# Substitutions in a minibinder against an AbrB/MazE/SpoVT family protein

The target is an AbrB/MazE/SpoVT family DNA-binding domain-containing protein from Oscillatoriales.

Target sequence: MEIRWLADVVVRIPFEDEVIVLGKGVEAIVPETEYFKNAIASGYAEKILTANIRSEATEKEEPIIDGD

Starting binder: GSKVLRLSFSPIGFEFEVDEEKISPTVEEILREIVKEFQKFIKSGEKMDEEEAERFLDKYLKKVSDKGDEEAKKLVREIFMLMYLQYQDYMSKQ

The two are predicted to dock like this:
């Protein structure tokens, strides 16, 4: 699940062998845990529908593109 | 330098970073009390239900309100609520 963090506070969240760092405006891929679902529901994060955009953009971005 | 206050929620492993320039020493003390309160519930195994959490939040917000700082109130509410969500998630996995 891709989210954008909306809260002003920065959090450092251990996940597997990594630490997820979220600050205001940061976009990250996070697990669909109850924590993140509730953070979204409470307004501290918002879900990004990148999967839908990625599906549509496949024909647009997967060709060999040197974007200028 | 220590431009940020880092609050460790140690049994859970989450950390919070707060810009030290945005908080007073009184607000910092309140934030540390919030961490200790959640740690007491984790250590004891007692469950903080929503009514009890609201009472604690109201208590901490009232302490901050005596300073008249709306940004500090927003920060305290955010940290408390994010800690409560982490606490609930942690306790559900015990």
């Amino acid at each position: 699940m891709e989210i954008r963090w909306l809260a002003d506070v920065v959090v450092r969240i251990p996940f597997e062998d990594e630490v997820i760092v979220l600050g205001k405006g940061v976009e990250a891929i996070v697990p669909e845990t109850e924590y993140f679902k509730n953070a979204i529901a409470s307004g501290y994060a918002e879900k990004i529908l990148t999967a839908n955009i990625r599906s549509e953009a496949t024909e647009k971005e997967e060709p060999i593109i040197d974007g200028d | 330098g220590s431009k940020v206050l880092r609050l460790s929620f140690s049994p859970i492993g989450f950390e919070f970073e707060v810009d030290e320039e945005k908080i007073s020493p009184t607000v910092e003390e309140i934030l540390r009390e919030i961490v200790k309160e959640f740690q007491k519930f984790i250590k004891s195994g007692e469950k903080m239900d929503e009514e009890e959490a609201e009472r604690f939040l109201d208590k901490y917000l009232k302490k901050v309100s005596d300073k008249g700082d709306e940004e500090a109130k927003k920060l305290v509410r955010e940290i408390f609520m994010l800690m409560y969500l982490q606490y609930q998630d942690y306790m559900s996995k015990q």

All structures are computed, and every verdict on binding is a prediction rather than a measurement.

## G13A + F14V

Both substitutions fall in the binder's second strand, where G13 grazes target R12 and P14, and F14 rests against target I13, P14 and Y35. In silico, the candidate is level with the starting design, which is retained. A13 meets target P14, while V14 keeps only I13. An aromatic ring at position 14 appears dispensable.

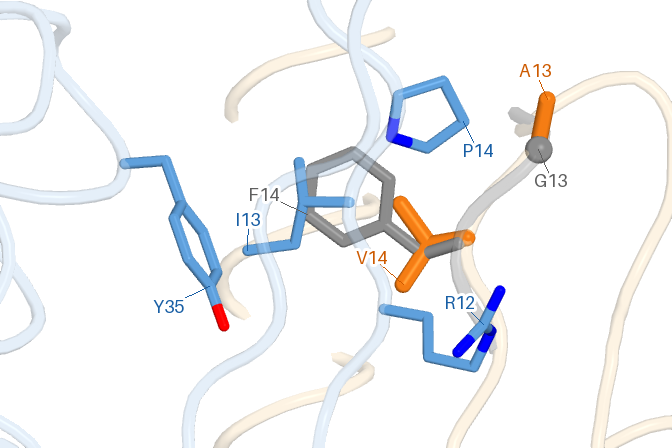
G13A + F14V near target R12, I13, P14 and Y35, with old side chains gray, new ones orange and target residues blue. Only one of the repeated predictions is pictured each time, with dashes for its possible hydrogen bonds; the text goes by what most predictions agree on, which may be fewer bonds.

## R6Y + E17I

Binder R6, in the first strand, lies near the similarly charged target R12. E17, in the second, forms a backbone hydrogen bond with target V10 and contacts V10 and R12. Predicted performance is essentially unchanged, and neither substitution is kept. The charge repulsion disappears and I17 preserves the backbone bond, but binder F16 loses target V11 and binder K74 loses its salt bridge to target D8. Gains and losses may cancel, or all be minor.

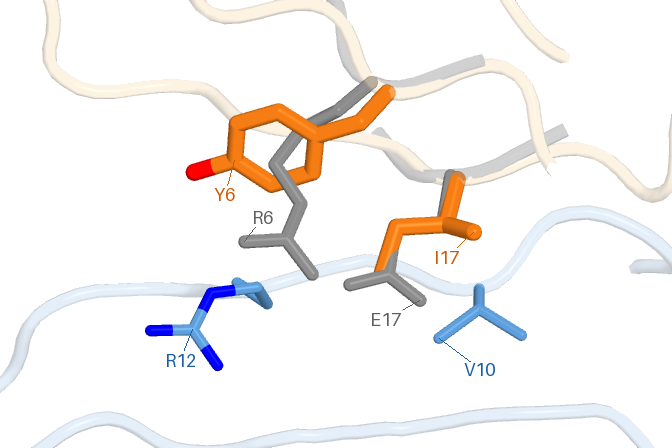
R6Y + E17I beside target V10 and R12.

## F16D + V18L + K22R

In the binder's second strand, F16 covers target V9 and V11, and V18 brushes V9. Loop residue K22 has no stable target contact. This candidate underperforms the starting design in silico and is dropped. The binder shifts, and none of the new residues holds a contact. A likely cause is the replacement of a hydrophobic ring by a carboxylate, which is costly to bury against valines.

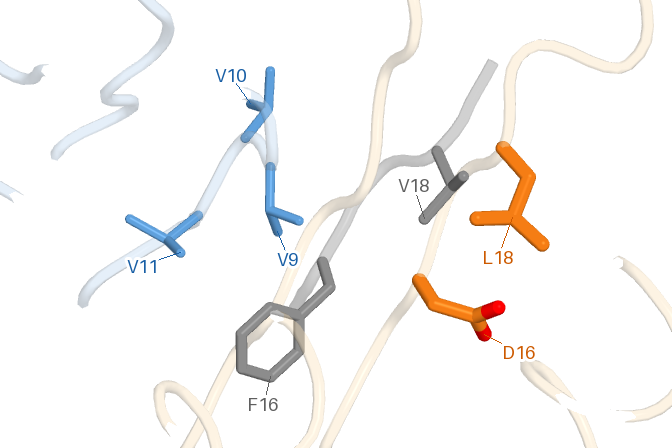
F16D + V18L beside target V9, V10 and V11.

## I30V + D69S + K73L

Binder I30 in the first helix, D69 in a loop and K73 in the third helix all lack steady contact with the target. The candidate ties with the starting design in silico and is not adopted. The replacements make no lasting contacts either, which probably explains the tie.

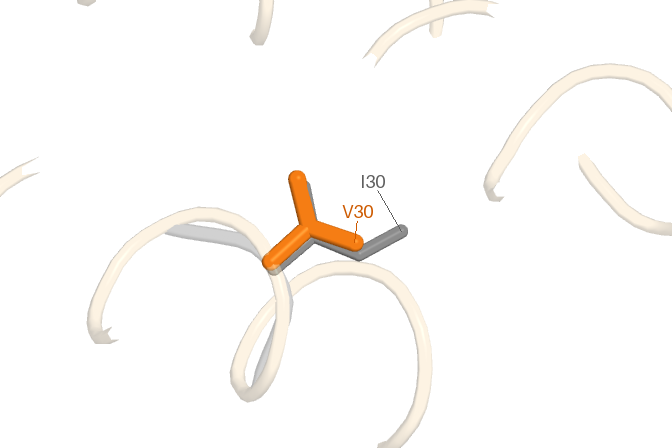
I30V, with no target residue close enough to be drawn.

## F14W + E17I

Binder F14 touches target I13, P14 and Y35, while E17 pairs with the target V10 backbone and lies against V10 and R12. The computed result is again about even, so the starting design stays. W14 and I17 reproduce these contacts, suggesting that the larger ring adds little and that the backbone pairing does not need glutamate.

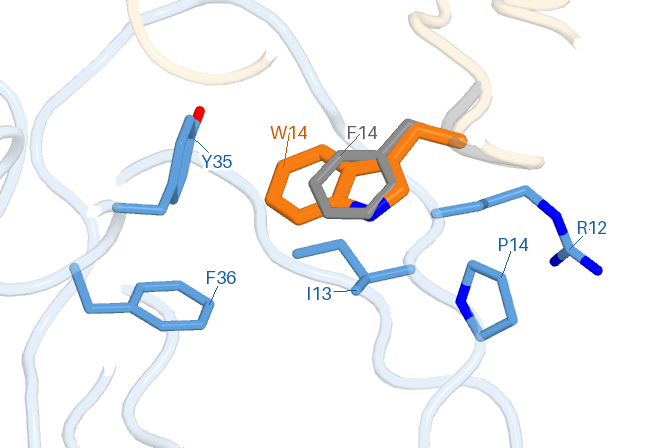
F14W among target R12, I13, P14, Y35 and F36.

## E15G + E78M

Binder strand residue E15 makes a backbone hydrogen bond and a salt bridge with target R12. E78, in the third helix, contacts target A7, D8 and Y44 and hydrogen-bonds to the D8 and V9 backbone, despite sharing D8's charge. The pair neither outperforms nor underperforms in silico and is set aside. G15 retains only the backbone bond. M78 fits against target A7, D8, V9 and Y44, so nonpolar contact and relief of repulsion may offset the lost polar bonds.

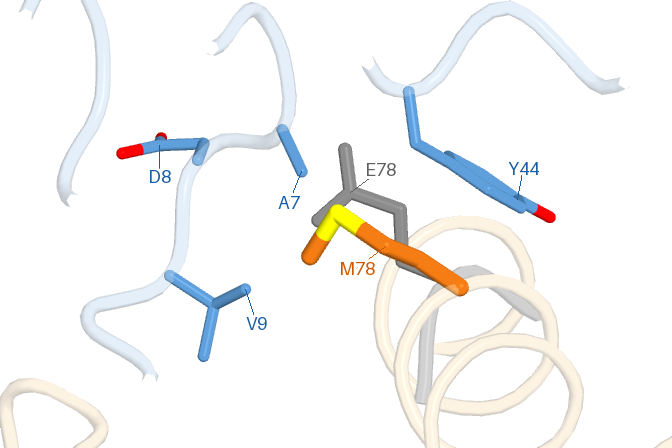
E78M beside target A7, D8, V9 and Y44.

## F14A + L85F

Binder F14 sits against target I13, P14 and Y35, and L85, in the third helix, against target Y35, N38 and A39. The candidate outperforms the starting design in silico and becomes the best design so far. A14 only skims target R12 and P14, whereas F85 keeps the leucine's partners and adds S42 and Y44. Fuller coverage of this tyrosine-flanked patch plausibly drives the gain, although neither substitution is tested alone.

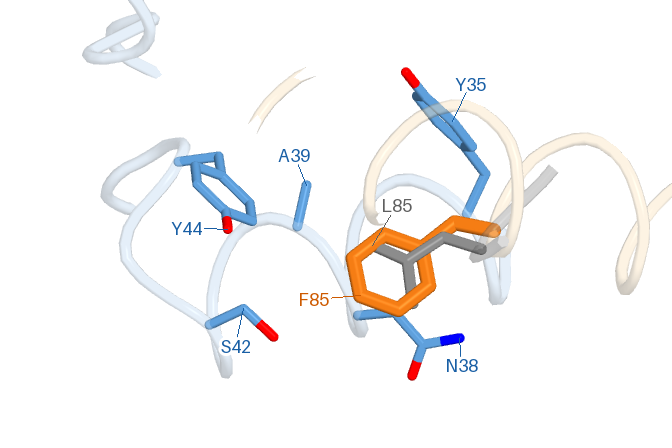
L85F against target Y35, N38, A39, S42 and Y44.

## E15V + F85N

Binder E15 pairs with target R12 through backbone and charge, and F85 spans the target from Y35 to Y44. Relative to the best design so far, the candidate underperforms in silico and is discarded. V15 keeps the backbone bond without the salt bridge, and N85 reaches only target Y35 and N38. Because glycine was tolerated at position 15, the small, polar N85 is the likelier cause.

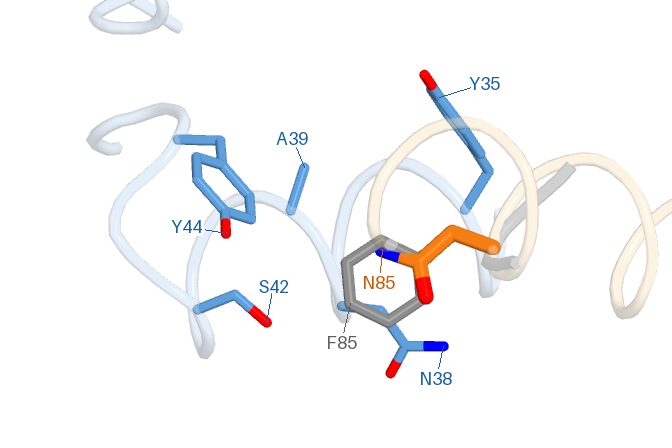
F85N beside target Y35, N38, A39, S42 and Y44.

## A14V + L82V

Binder A14 has only glancing contact with target R12 and P14, while L82, in the third helix, nestles against target W5 and Y44. Together the substitutions underperform in silico, and neither is kept. V14 contacts target I13, and V82 keeps W5 but trades Y44 for Y35. Valine was tolerated earlier at position 14, which points to V82, a shorter residue less suited to helices.

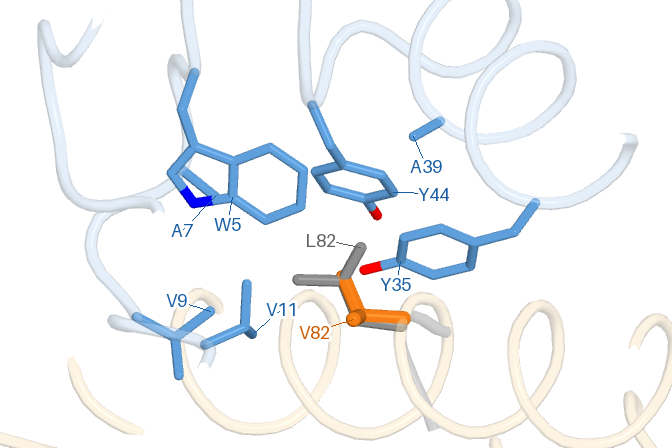
L82V amid target W5, A7, V9, V11, Y35, A39 and Y44.

## E78N + F85S

Binder E78 engages target A7, D8, V9 and Y44, and F85 covers target Y35, N38, A39, S42 and Y44. The candidate underperforms by a wide margin in silico and is rejected. N78 touches only target Y44, to which it hydrogen-bonds, and S85 only Y35. Shortening both side chains probably strips too much contact from the third helix.

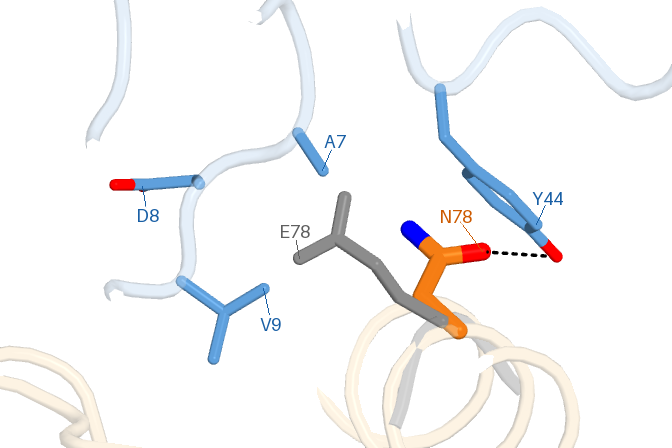
E78N near target A7, D8, V9 and Y44.

## F16I + F85P

Binder F16 lies over target V9 and V11, and F85 over the patch between target Y35 and Y44. In silico, this pair underperforms severely, leaving the best design so far in place. I16 retains only target V9, and P85 only Y35 and N38. Besides covering less surface, proline lacks the amide hydrogen needed for helical bonding and may distort the helix.

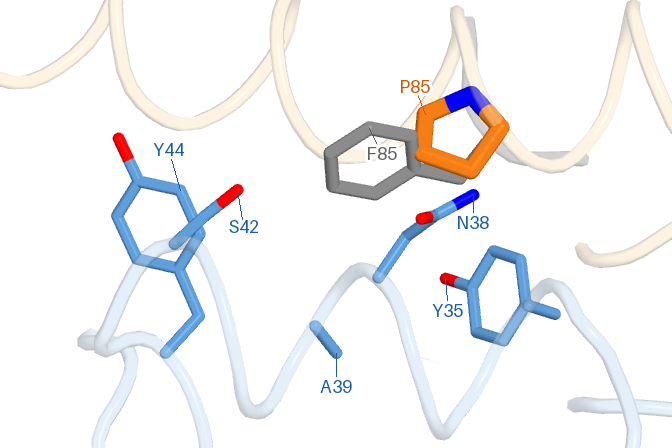
F85P beside target Y35, N38, A39, S42 and Y44.

## F16M + I79W + L82Y

Binder F16 contacts target V9 and V11. From the third helix, I79 also meets V9, and L82 meets target W5 and Y44. The candidate underperforms drastically in silico and is not carried forward. Its placement on the target is too uncertain to assign contacts. Two bulkier residues may overcrowd the hydrophobic center of the interface, but the individual effects cannot be separated.

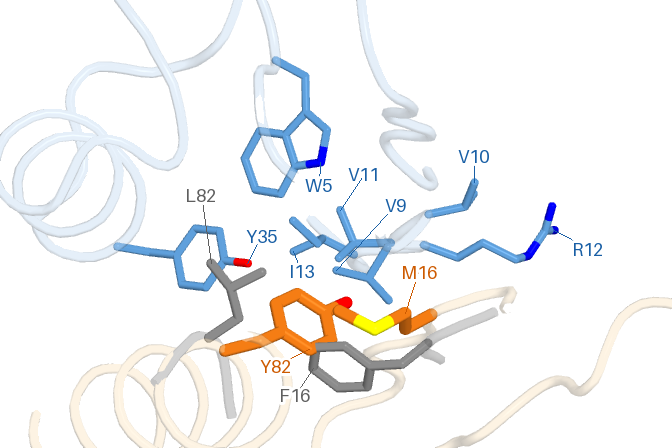
F16M + L82Y laid onto the earlier design's pose, with target W5, V9, V10, V11, R12, I13 and Y35.

## I30V + E51A + E78Q

Binder I30 and E51, in the first and second helices, have no steady target contacts, whereas E78 engages target A7, D8, V9 and Y44. The candidate roughly matches the best design so far in silico without replacing it. V30 and A51 remain uninvolved. Q78 keeps target A7, Y44 and the bond to the D8 backbone. As with methionine, reach seems to matter more here than charge.

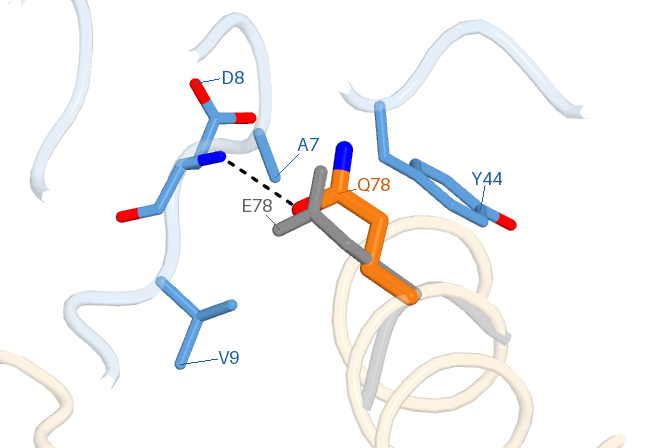
E78Q beside target A7, D8, V9 and Y44.

## I12T + K63R + E71M

Binder loop residue I12 grazes target P14, while K63 in the second helix and E71 in the third make no stable target contact. In silico, the candidate outperforms the best design so far, and all three substitutions are carried forward. T12 still skims target P14, R63 stays uninvolved, and M71 brushes target D8. Binder K74 now lies near the positive target K24. Removing a negative charge near D8 may help, but the contacts do not explain the gain.

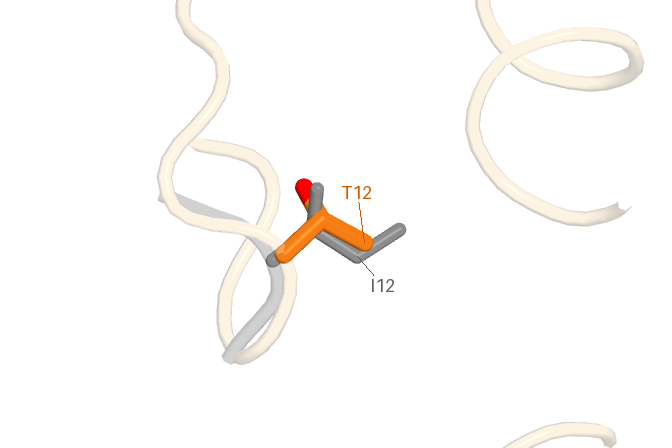
I12T, with no target residue near enough to appear.

## K74H + E78Y

On the binder's third helix, K74 forms a salt bridge with target D8 and lies near K24. E78 contacts target A7, D8 and Y44 and bonds to the D8 and V9 backbone. The candidate heavily underperforms the updated design in silico and is dropped. H74 makes no stable contact, and Y78 keeps only target A7 and Y44. Binder K22 picks up a salt bridge to D8. Earlier candidates lost the K74 bridge without penalty, so a rigid ring fitting poorly at position 78 is the likelier problem.

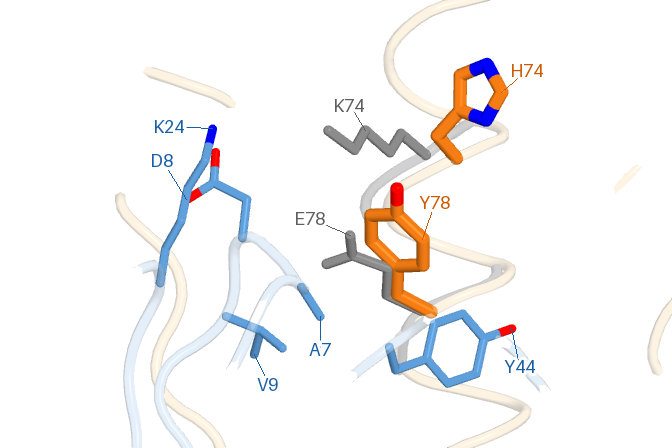
K74H + E78Y near target A7, D8, V9, K24 and Y44.

## G13W + A14Y

Binder strand residues G13 and A14 each lightly touch target R12 and P14. Their replacement yields a candidate that underperforms in silico and is not retained. W13 contacts target R12, P14 and V19, while Y14 meets V11, I13 and Y35 and hydrogen-bonds to Y35. These added contacts do not explain the decline. Since position 14 accepted large rings earlier, strain from tryptophan at position 13 is one possibility.

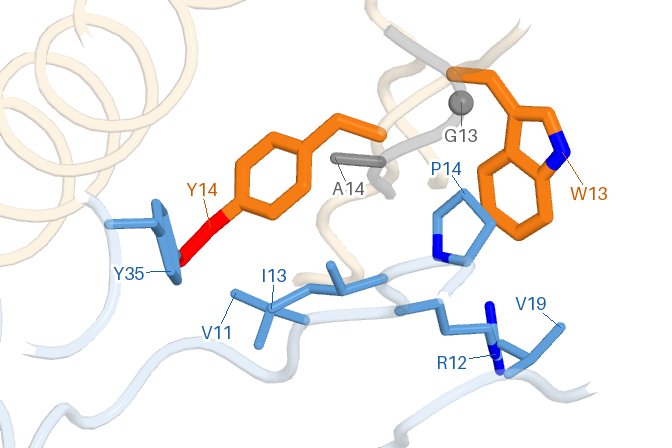
G13W + A14Y with the old binder laid onto the new pose, near target V11, R12, I13, P14, V19 and Y35.

## Final design and target preferences

The best design overall carries I12T + F14A + K63R + E71M + L85F. It far outperforms the starting design in silico, and its interface is predicted with confidence.

Final binder: GSKVLRLSFSPTGAEFEVDEEKISPTVEEILREIVKEFQKFIKSGEKMDEEEAERFLDKYLKRVSDKGDEMAKKLVREIFMLMYFQYQDYMSKQ

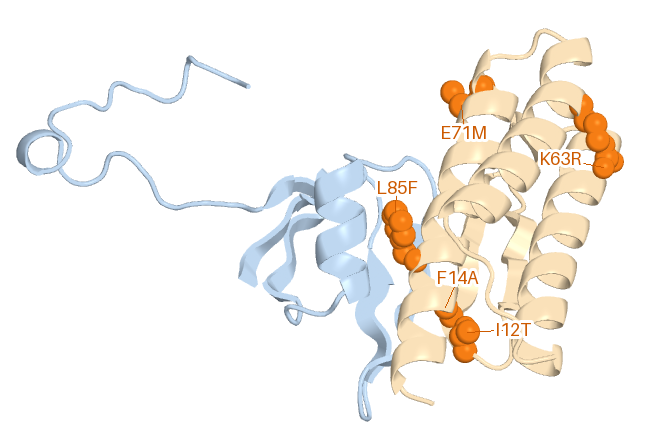
The final complex, with the target pale blue, the binder pale orange and side chains that differ from the start as orange spheres.

The predictions favor a binder that pairs a strand with the target and lays a helix alongside. Binder positions 15 and 17 bond to target R12 and V10 through the backbone and tolerate other side chains. Between them, F16 supplies a large hydrophobic group for target V9 and V11. Position 14 accepts small or large residues.

On the helix, the favored arrangement has medium-sized hydrophobic residues: I79 against target V9, M81 against Y44, and L82 against W5 and Y44. An aromatic F85 spans target Y35, N38, A39, S42 and Y44, with binder Q86 and D89 also meeting Y35. Position 78 suits a long, flexible side chain, such as glutamate, glutamine or methionine, that reaches target A7, D8 and Y44. Individual salt bridges appear less important.

The predictions disfavor aspartate at binder position 16, small polar residues or proline at 85, asparagine or tyrosine at 78, valine at 82, and added bulk at 79 and 82 or at 13 and 14 together. Each preference is inferred from candidates carrying several substitutions at once.